The target is the ferredoxin reductase component of 3-ketosteroid-9-alpha-monooxygenase from Mycobacteriaceae.

Target sequence: MFKSLDSDPFAAVVIEEDDSDQEPATAVVTLDGTTHEVRWPRSATLLDVLLDKGLDAPFSCREGHCGACAVLKKSGDVEMKINDVLEPSDLEEGLILGCQATPVSDSVEVTYDE

Starting antibody Fv, numbered sequentially along each chain: VH: QVQLVQSGAEVKKPGSSVKVSCKASGGSIGNLYLSWVRQAPGQGLEWMGWIFPSSGDTNYAQKFQGRVIITADESSNTAYMELNSLKSEDTAVYYCAKGVSPTRGSPSSAVTPSLAIWGQGTMVTVSS VL: DIVLTQTPLSLPVSLGDQASISCRSSQSRGEFLRNLRLHWYLQKPGQSPKLLIYKASKRASGVPDRFSGSGSGTDFTLKISRVEAEDLGVYFCSQLDDTATITFGAGTKLELK

Backbone model:
């Protein structure tokens, strides 16, 4: 799916593709006492890849406004499209929304257990 | 800034339905979850469900699934809770409540579901 | 659904006392998620509930600093360092679960001896 067409007059025109040339990242995910290594394509959300692997990751709205998909990031970098829930202090503590997060770094470690 | 004003008290017979309104002023209901919470006389708080008014998405407590309908009308800035098949055990004060983030002042940053803003409550009495 | 167990159900105090109210959560997630989802409300007699503490430890707007909240594991504590008459009422904890549903504790009534 192509991503947001740029409606900001200051942004460069960018055509985004679902099939990125970037190597997929790795999600290292601790859930219910088990640590999983999951392939994480740069265009996919963390929640999508966890659910695709059959993991029971929490969610409700999937749109960034309910907070049920929140998870603690221990390392790595992500970006989030929509965040109606987490305050700057939450982000400083490492909380992210799994339903909105896409990877920036090559490896991202998260946990639902801490 | 945002205030929630609810419709007036109602007396209902068992088996009937009630629809309580919750009108926001001083801000839009559209970008924040709005919950309905009830309290029977002398009892604690019981969450019934929420709506995200801009999308119409709802979530209901299991106890009320199939009996409660929560709706919102952005054009009138009003949410509604309808409870069907009323029983005497449904006698309670019904509150609408919504979140904001006090530290950010932005309605889009509310931590779901802290309920910072509450309506005045609507007493619904179910008796024969 | 999660279960929140509040203790005590009734807490008689004298004005000026320190008060401590507990809420224990059955939610199995880690501490950061449990804290993110845990809130406290005060309902004074004849009034609607009011948000007191959100995210386990953050005071809502206008809440005096004699109120503090903390969490350790599944146990959450609300403390009042010096009880005043305006603090009397029923305190409820609440918590969001993984499906974005809310549970309230049964409440703790703070009342004069």
């Amino acid at each position: 799916m192509f991503k947001s067409l740029d409606s900001d007059p200051f942004a460069a025109v960018v055509i985004e593709e679902d099939d990125s040339d970037q190597e997929p990242a790795t999600a290292v995910v601790t859930l219910d006492g088990t640590t999983h290594e999951v392939r994480w394509p740069r265009s996919a959300t963390l929640l999508d890849v966890l659910l695709d692997k059959g993991l029971d990751a929490p969610f409700s709205c999937r749109e960034g406004h309910c907070g049920a998909c929140a998870v603690l990031k221990k390392s790595g970098d992500v970006e989030m499209k929509i965040n109606d829930v987490l305050e700057p202090s939450d982000l400083e503590e490492g909380l992210i929304l799994g339903c909105q997060a896409t990877p920036v770094s090559d490896s991202v470690e998260v946990t639902y257990d801490e | 800034q945002v205030q929630l004003v609810q419709s007036g008290a109602e007396v209902k017979k068992p088996g009937s339905s009630v629809k309580v309104s919750c009108k926001a002023s001083g801000g839009s209901i559209g970008n924040l979850y709005l919950s309905w919470v009830r309290q029977a006389p002398g009892q604690g708080l019981e969450w019934m469900g929420w709506i995200f008014p801009s999308s119409g998405d709802t979530n209901y407590a299991q106890k009320f699934q199939g009996r409660v309908i929560i709706t919102a009308d952005e054009s009138s800035n009003t949410a509604y809770m309808e409870l069907n098949s009323l029983k005497s055990e449904d006698t309670a004060v019904y509150y609408c409540a919504k979140g904001v983030s006090p530290t950010r002042g932005s309605p889009s940053s509310a931590v779901t579901p802290s309920l910072a803003i509450w309506g005045q409550g609507t007493m619904v009495t179910v008796s024969s | 659904d999660i279960v929140l167990t509040q203790t005590p159900l009734s807490l008689p105090v004298s004005l000026g006392d320190q008060a401590s109210i507990s809420c224990r959560s059955s939610q199995s997630r880690g501490e950061f998620l449990r804290n993110l989802r845990l809130h406290w409300y005060l309902q004074k007699p004849g009034q609607s509930p009011k948000l007191l503490i959100y995210k386990a430890s953050k005071r809502a707007s206008g809440v005096p600093d004699r109120f503090s909240g903390s969490g350790s594991g599944t146990d959450f504590t609300l403390k009042i360092s010096r009880v005043e008459a305006e603090d009397l009422g029923v305190y409820f904890c609440s918590q969001l679960d993984d499906t974005a549903t809310i549970t309230f504790g049964a409440g703790t009534k703070l009342e004069l001896k």

Every structure and binding outcome described here is computed rather than measured.

## Variant 1: heavy F52Y + V111N

Heavy Phe52 in CDR-H2 rests against target His65, while heavy Val111 in CDR-H3 only grazes target Val85. The variant ranks higher than the start, and both edits carry forward.

Heavy Tyr52 keeps the packing and adds a hydrogen bond to target His65. Heavy Asn111 lies against target Asp84 and bonds to its backbone. Supplying polar partners to these loops probably helps, though neither edit can be credited alone.

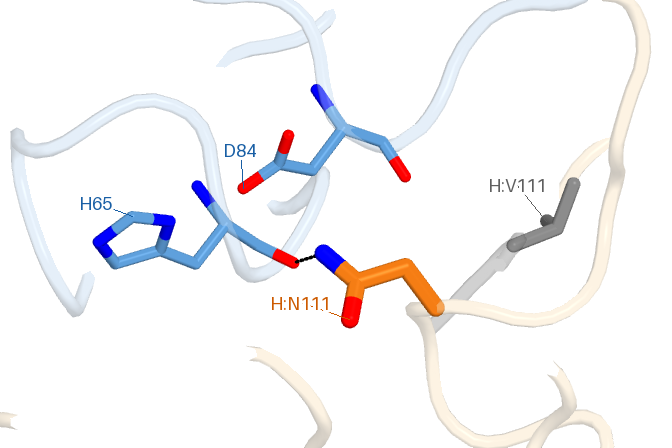
Heavy V111N near target His65 and Asp84, with the old binder laid onto the new pose, the old side chain gray, the new one orange and target residues blue. The close-ups each come from a single predicted structure, whose polar contacts are dashed; the text counts only contacts that most of the models share.

## Variant 2: heavy Y52F + N59D, light R29K + F32W

Heavy Tyr52 bonds to target His65, and heavy Asn59 brushes target Ser60. In CDR-L1, light Arg29 forms a salt bridge with target Asp32, and light Phe32 lies against target Leu72, Glu93 and Glu114. This combination is predicted to bind far worse and is dropped.

The antibody cannot be placed reliably, so there are no new contacts to explain the loss. Even conservative edits can be costly together.

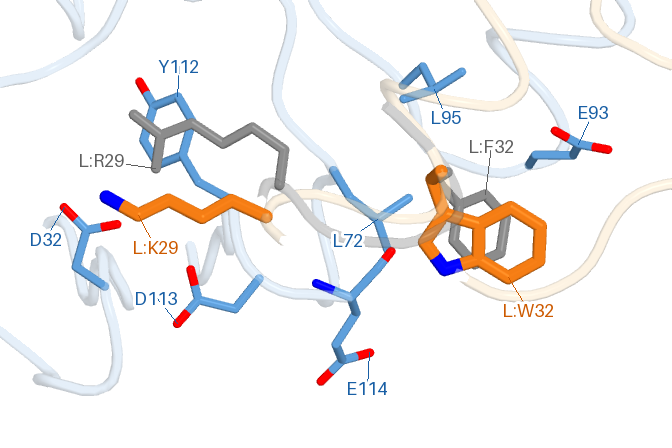
Light F32W and R29K, laid onto the earlier design's pose, near target Asp32, Leu72, Glu93 and Glu114.

## Variant 3: light R29Y + L33A

Besides its salt bridge, light Arg29 touches target Pro58, while light Leu33 sits against target Ala70 and Tyr112. The pair is expected to reduce affinity sharply and is not kept.

No trustworthy complex emerges. Losing either the positive charge or the leucine's hydrophobic bulk could plausibly loosen CDR-L1.

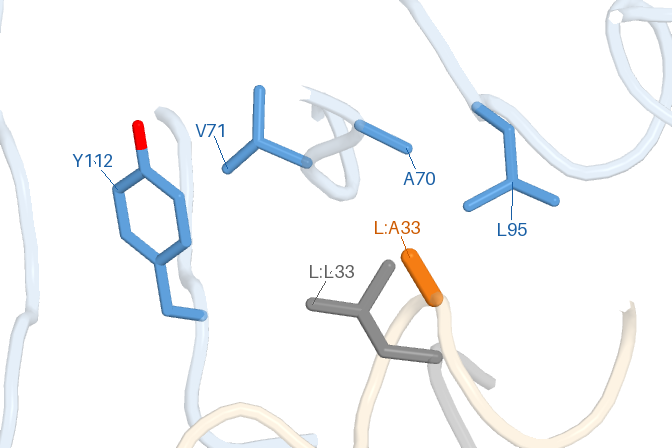
Light L33A, laid onto the earlier design's pose, near target Ala70, Val71, Leu95 and Tyr112.

## Variant 4: heavy Y33I

Heavy Tyr33 in CDR-H1 packs against target His65 and Cys66 and hydrogen-bonds to the latter's backbone. The variant is predicted to bind better and becomes the best design so far.

Isoleucine retains the packing without the hydrogen bond. Heavy Leu32 now reaches target Asp84, and heavy Trp50 meets target Cys66. The smaller side chain may let its neighbours settle closer, which would more than repay the lost bond.

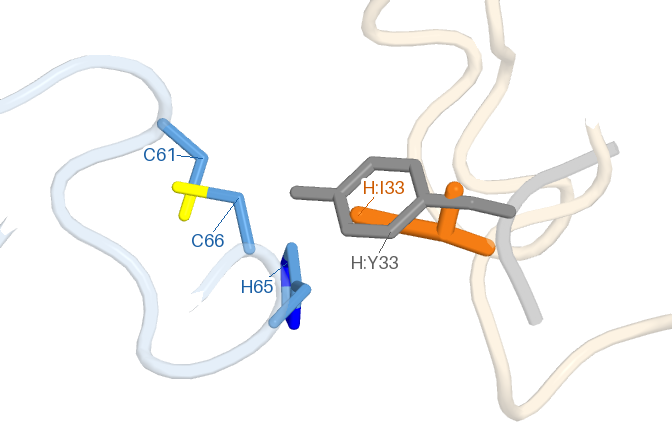
Heavy Y33I beside target Cys61, His65 and Cys66.

## Variant 5: heavy S54G + S108R

Heavy Ser54 has no persistent contact with the target, and heavy Ser108 just reaches target Glu87. The ranking is essentially unchanged, so neither edit is adopted here.

Neither new residue engages the target steadily, which probably explains the indifference. An arginine introduced near a glutamate does not necessarily form a salt bridge.

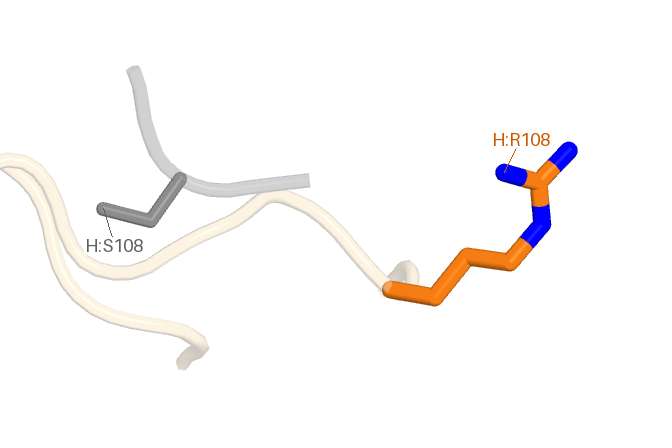
Heavy S108R, with the old binder laid onto the new pose and no target residue close enough to draw.

## Variant 6: heavy T112Y, light L33V + L96D + D98Y

Heavy Thr112 contacts target Cys66, and light Leu33 contacts target Ala70 and Tyr112. In CDR-L3, light Leu96 skims target Cys66 through Ala68, while light Asp98 rests on target Pro58 and shares a backbone hydrogen bond with target Phe59. The variant ranks far lower and is discarded.

Its placement is too uncertain to interpret. Crowding by the tyrosines, a partly buried aspartate and the valine's shorter reach are all possible causes.

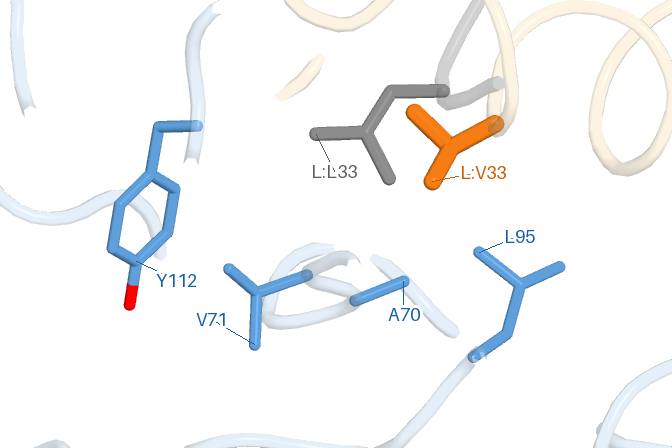
Light L33V near target Ala70, Val71, Leu95 and Tyr112.

## Variant 7: heavy D57T + G99R + S108R + A110S

Heavy Asp57 sits close to another negative charge, target Glu63. Heavy Gly99 makes no lasting contact, and heavy Ser108 and Ala110 lightly touch target Glu87. Together the edits are expected to enhance affinity, and all are kept.

Heavy Thr57 now grazes target Glu63, which gains a hydrogen bond from heavy Ser55. Heavy Arg99 bonds to the backbone of target His65, while heavy Arg108 and Ser110 make little or no contact. Relief of charge repulsion and the new bonds probably outweigh a salt bridge lost between light Lys58 and target Asp90.

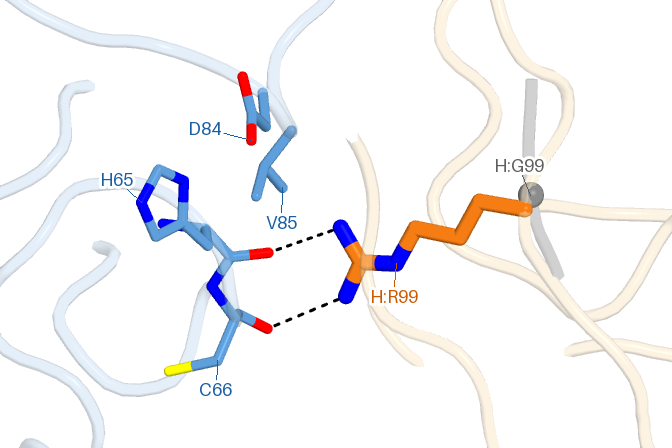
Heavy G99R with target His65, Cys66, Asp84 and Val85.

## Variant 8: heavy Y52N + R99F, light R29F + A100Y

Heavy Tyr52 and Arg99 both engage target His65, light Arg29 pairs with target Asp32, and light Ala100 sits against target Cys66. Predicted binding is far worse, so the best design so far stands.

No dependable pose is available to locate the fault. The edits remove an aromatic ring and both arginines' polar groups, and put bulk where alanine fitted, any of which might matter.

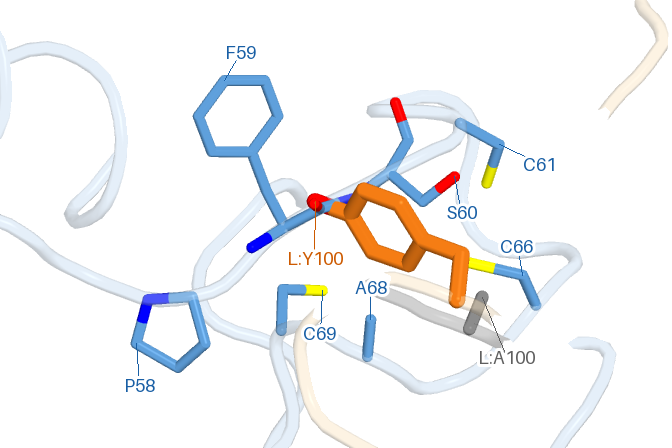
Light A100Y, laid onto the earlier design's pose, near target Phe59, Ser60, Cys61 and Cys66.

## Variant 9: heavy T112A, light F32I + L36W + T99S

Heavy Thr112 by now has no steady contact. Light Phe32 lies against target Leu72, Glu93 and Glu114, light Leu36 touches target Leu86, and light Thr99 makes a backbone hydrogen bond with target Ser60. The variant ranks higher and becomes the best design so far.

Light Trp36 spreads across target Gly67, Ala70, Val85, Leu86 and Leu95 and hydrogen-bonds to target Asp90. Light Ile32 retains target Leu72 and Glu114, light Ser99 keeps the backbone bond, and heavy Ala112 meets target Val85. An indole suits a hydrophobic patch with an acidic rim, making it an attractive explanation, although it is not tested alone.

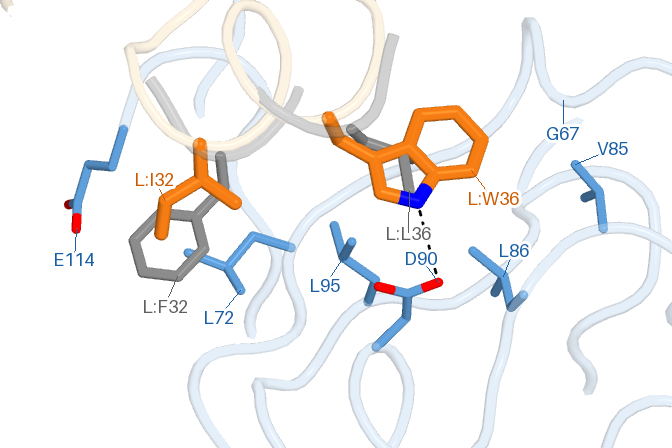
Light L36W and F32I with target Leu72, Val85, Leu86, Asp90, Leu95 and Glu114.

## Variant 10: heavy Y52S + S55L

Heavy Tyr52 packs against target His65 and at this stage bonds to target Asp84, while heavy Ser55 bonds to target Glu63. The edits are expected to reduce affinity and are left behind.

Heavy Ser52 hardly reaches the histidine. Heavy Leu55 touches target Glu63 without bonding to it, and heavy Thr57 also loses its bond to that glutamate. New packing between heavy Pro113 and target Val85 apparently cannot make up for the missing ring and hydrogen bonds.

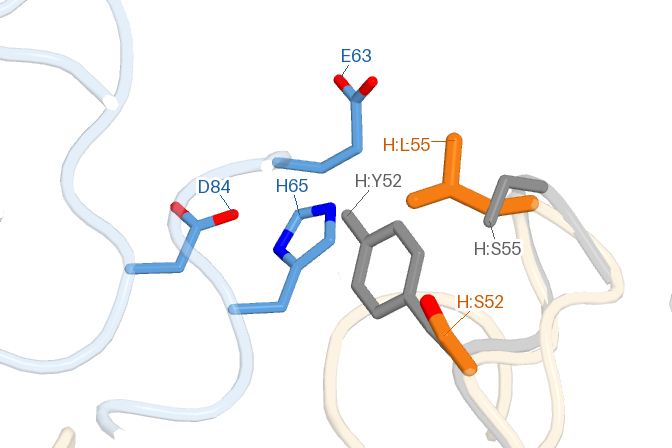
Heavy Y52S and S55L near target Glu63, His65 and Asp84.

## Variant 11: heavy S55A + P113K, light I32F + Y54H

Heavy Ser55 bonds to target Glu63, and light Ile32 contacts target Leu72 and Glu114. Heavy Pro113 brushes target Val85, and light Tyr54, in the framework, brushes target Glu87. This set ranks far lower and is rejected.

Heavy Ala55 loses the hydrogen bond, and heavy Lys113 and light His54 only skim target Glu87. Light Phe32 packs against target Leu72, Glu93 and Leu95, keeping its backbone bond to target Glu114. The missing hydroxyl may contribute, as may a CDR-H3 loosened by losing a proline, but the contacts do not clearly explain so large a drop.

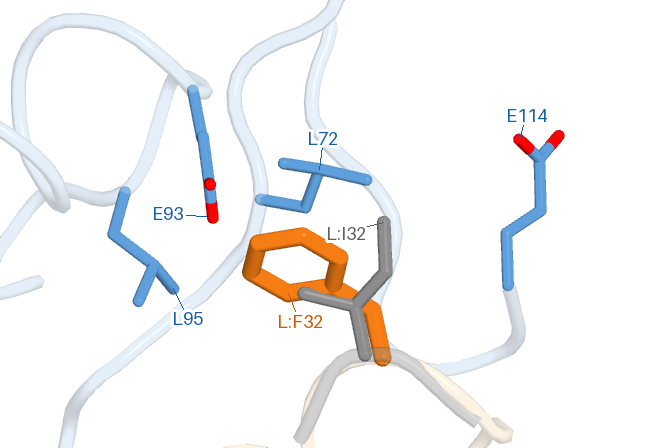
Light I32F with target Leu72, Glu93, Leu95 and Glu114.

## Variant 12: light S99T

Light Ser99 makes a backbone hydrogen bond with target Ser60. Restoring threonine leaves predicted affinity about the same, and serine stays.

The bond persists with either residue, suggesting that light T99S contributes little to the gain in variant 9.

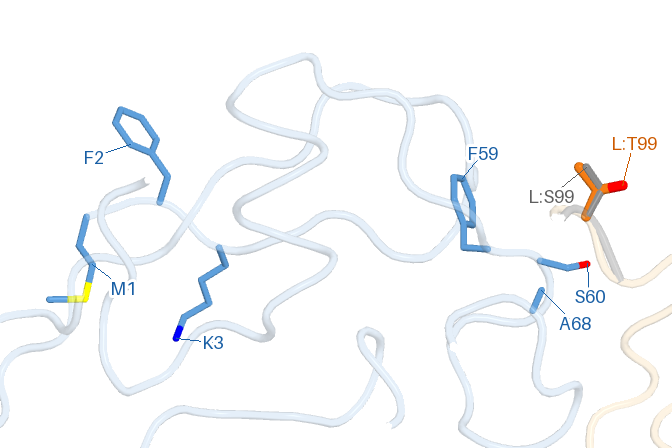
Light S99T near target Phe59, Ser60 and Ala68.

## Variant 13: heavy G30S

Heavy Gly30 in CDR-H1 has no stable contact with the target. The variant ranks about level with the best design so far and is not retained.

The serine also finds no partner, probably because it lies outside the interface. A backbone hydrogen bond appears between heavy Asn111 and target Glu87, without evident benefit.

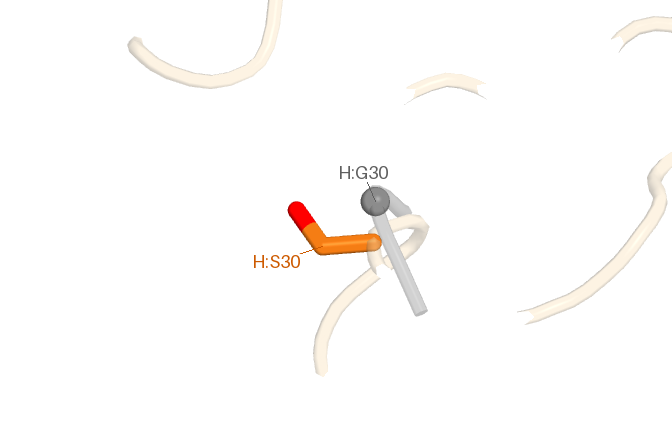
Heavy G30S, with no target residue close enough to draw.

## Variant 14: light E31H

Light Glu31 pairs backbone to backbone with target Glu114. With histidine here, the antibody is predicted to bind far worse, so glutamate stays.

The backbone bond survives, and light Arg37 and Leu96 even gain contacts with target Gly67. The contacts do not explain this loss; an effect of charge or loop conformation is only a guess.

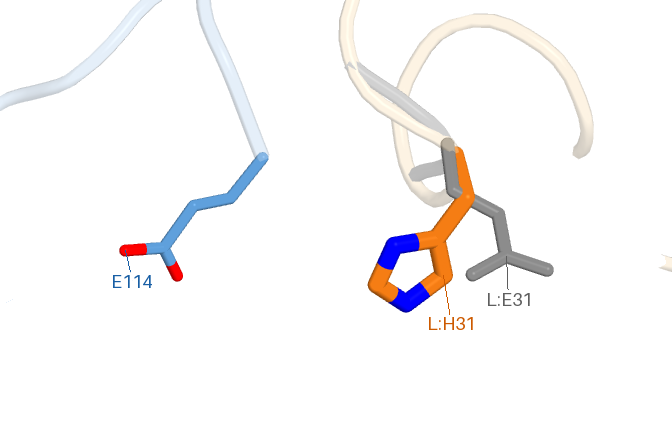
Light E31H beside target Glu114.

## The final design

The overall best is variant 9, which ranks far higher than the start and has a confidently predicted interface. It carries heavy Y33I + F52Y + D57T + G99R + S108R + A110S + V111N + T112A and light F32I + L36W + T99S.

Final sequence: VH: QVQLVQSGAEVKKPGSSVKVSCKASGGSIGNLILSWVRQAPGQGLEWMGWIYPSSGTTNYAQKFQGRVIITADESSNTAYMELNSLKSEDTAVYYCAKRVSPTRGSPRSSNAPSLAIWGQGTMVTVSS VL: DIVLTQTPLSLPVSLGDQASISCRSSQSRGEILRNWRLHWYLQKPGQSPKLLIYKASKRASGVPDRFSGSGSGTDFTLKISRVEAEDLGVYFCSQLDDSATITFGAGTKLELK

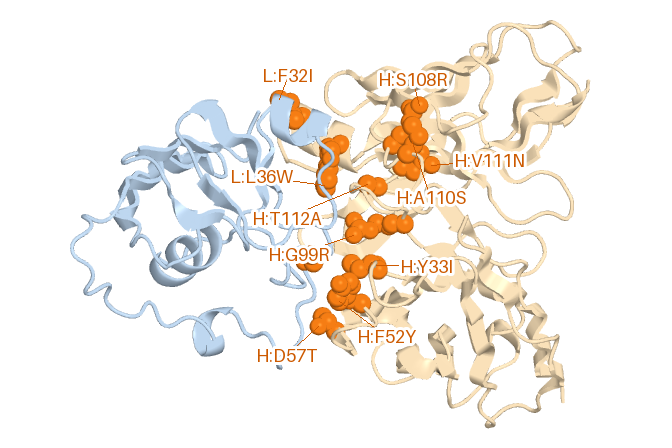
The whole final complex, with the target pale blue, the binder pale orange and side chains that differ from the start as orange spheres.

## What this target wants

On the light chain, the predictions favor a CDR-L1 whose backbone at positions 30 to 32 pairs with target Tyr112 and Glu114. They favor aliphatic residues at light 32 and 33 and tryptophan at light 36, covering the hydrophobic surface around target Ala70, Leu72 and Leu95. Positive charges flank this patch: light Arg29 meets target Asp32, and light Lys55 meets target Glu87 and Asp90. Light 98 and 99 add backbone bonds along target Phe59 and Ser60, with a small residue at light 100.

On the heavy chain, they favor isoleucine over tyrosine at 33, tyrosine at 52 against target His65, neutral hydroxyls at 55 and 57 beside target Glu63, and arginine at 99 reaching the target backbone. Of these, only position 33 is tested alone.

The predictions argue against histidine in place of light Glu31. Less certainly, because the edits come in groups, they disfavor replacing light Arg29, shortening light Leu33, adding tyrosines at light 98 or 100, shrinking heavy Tyr52, and facing target Glu63 with acidic or nonpolar side chains.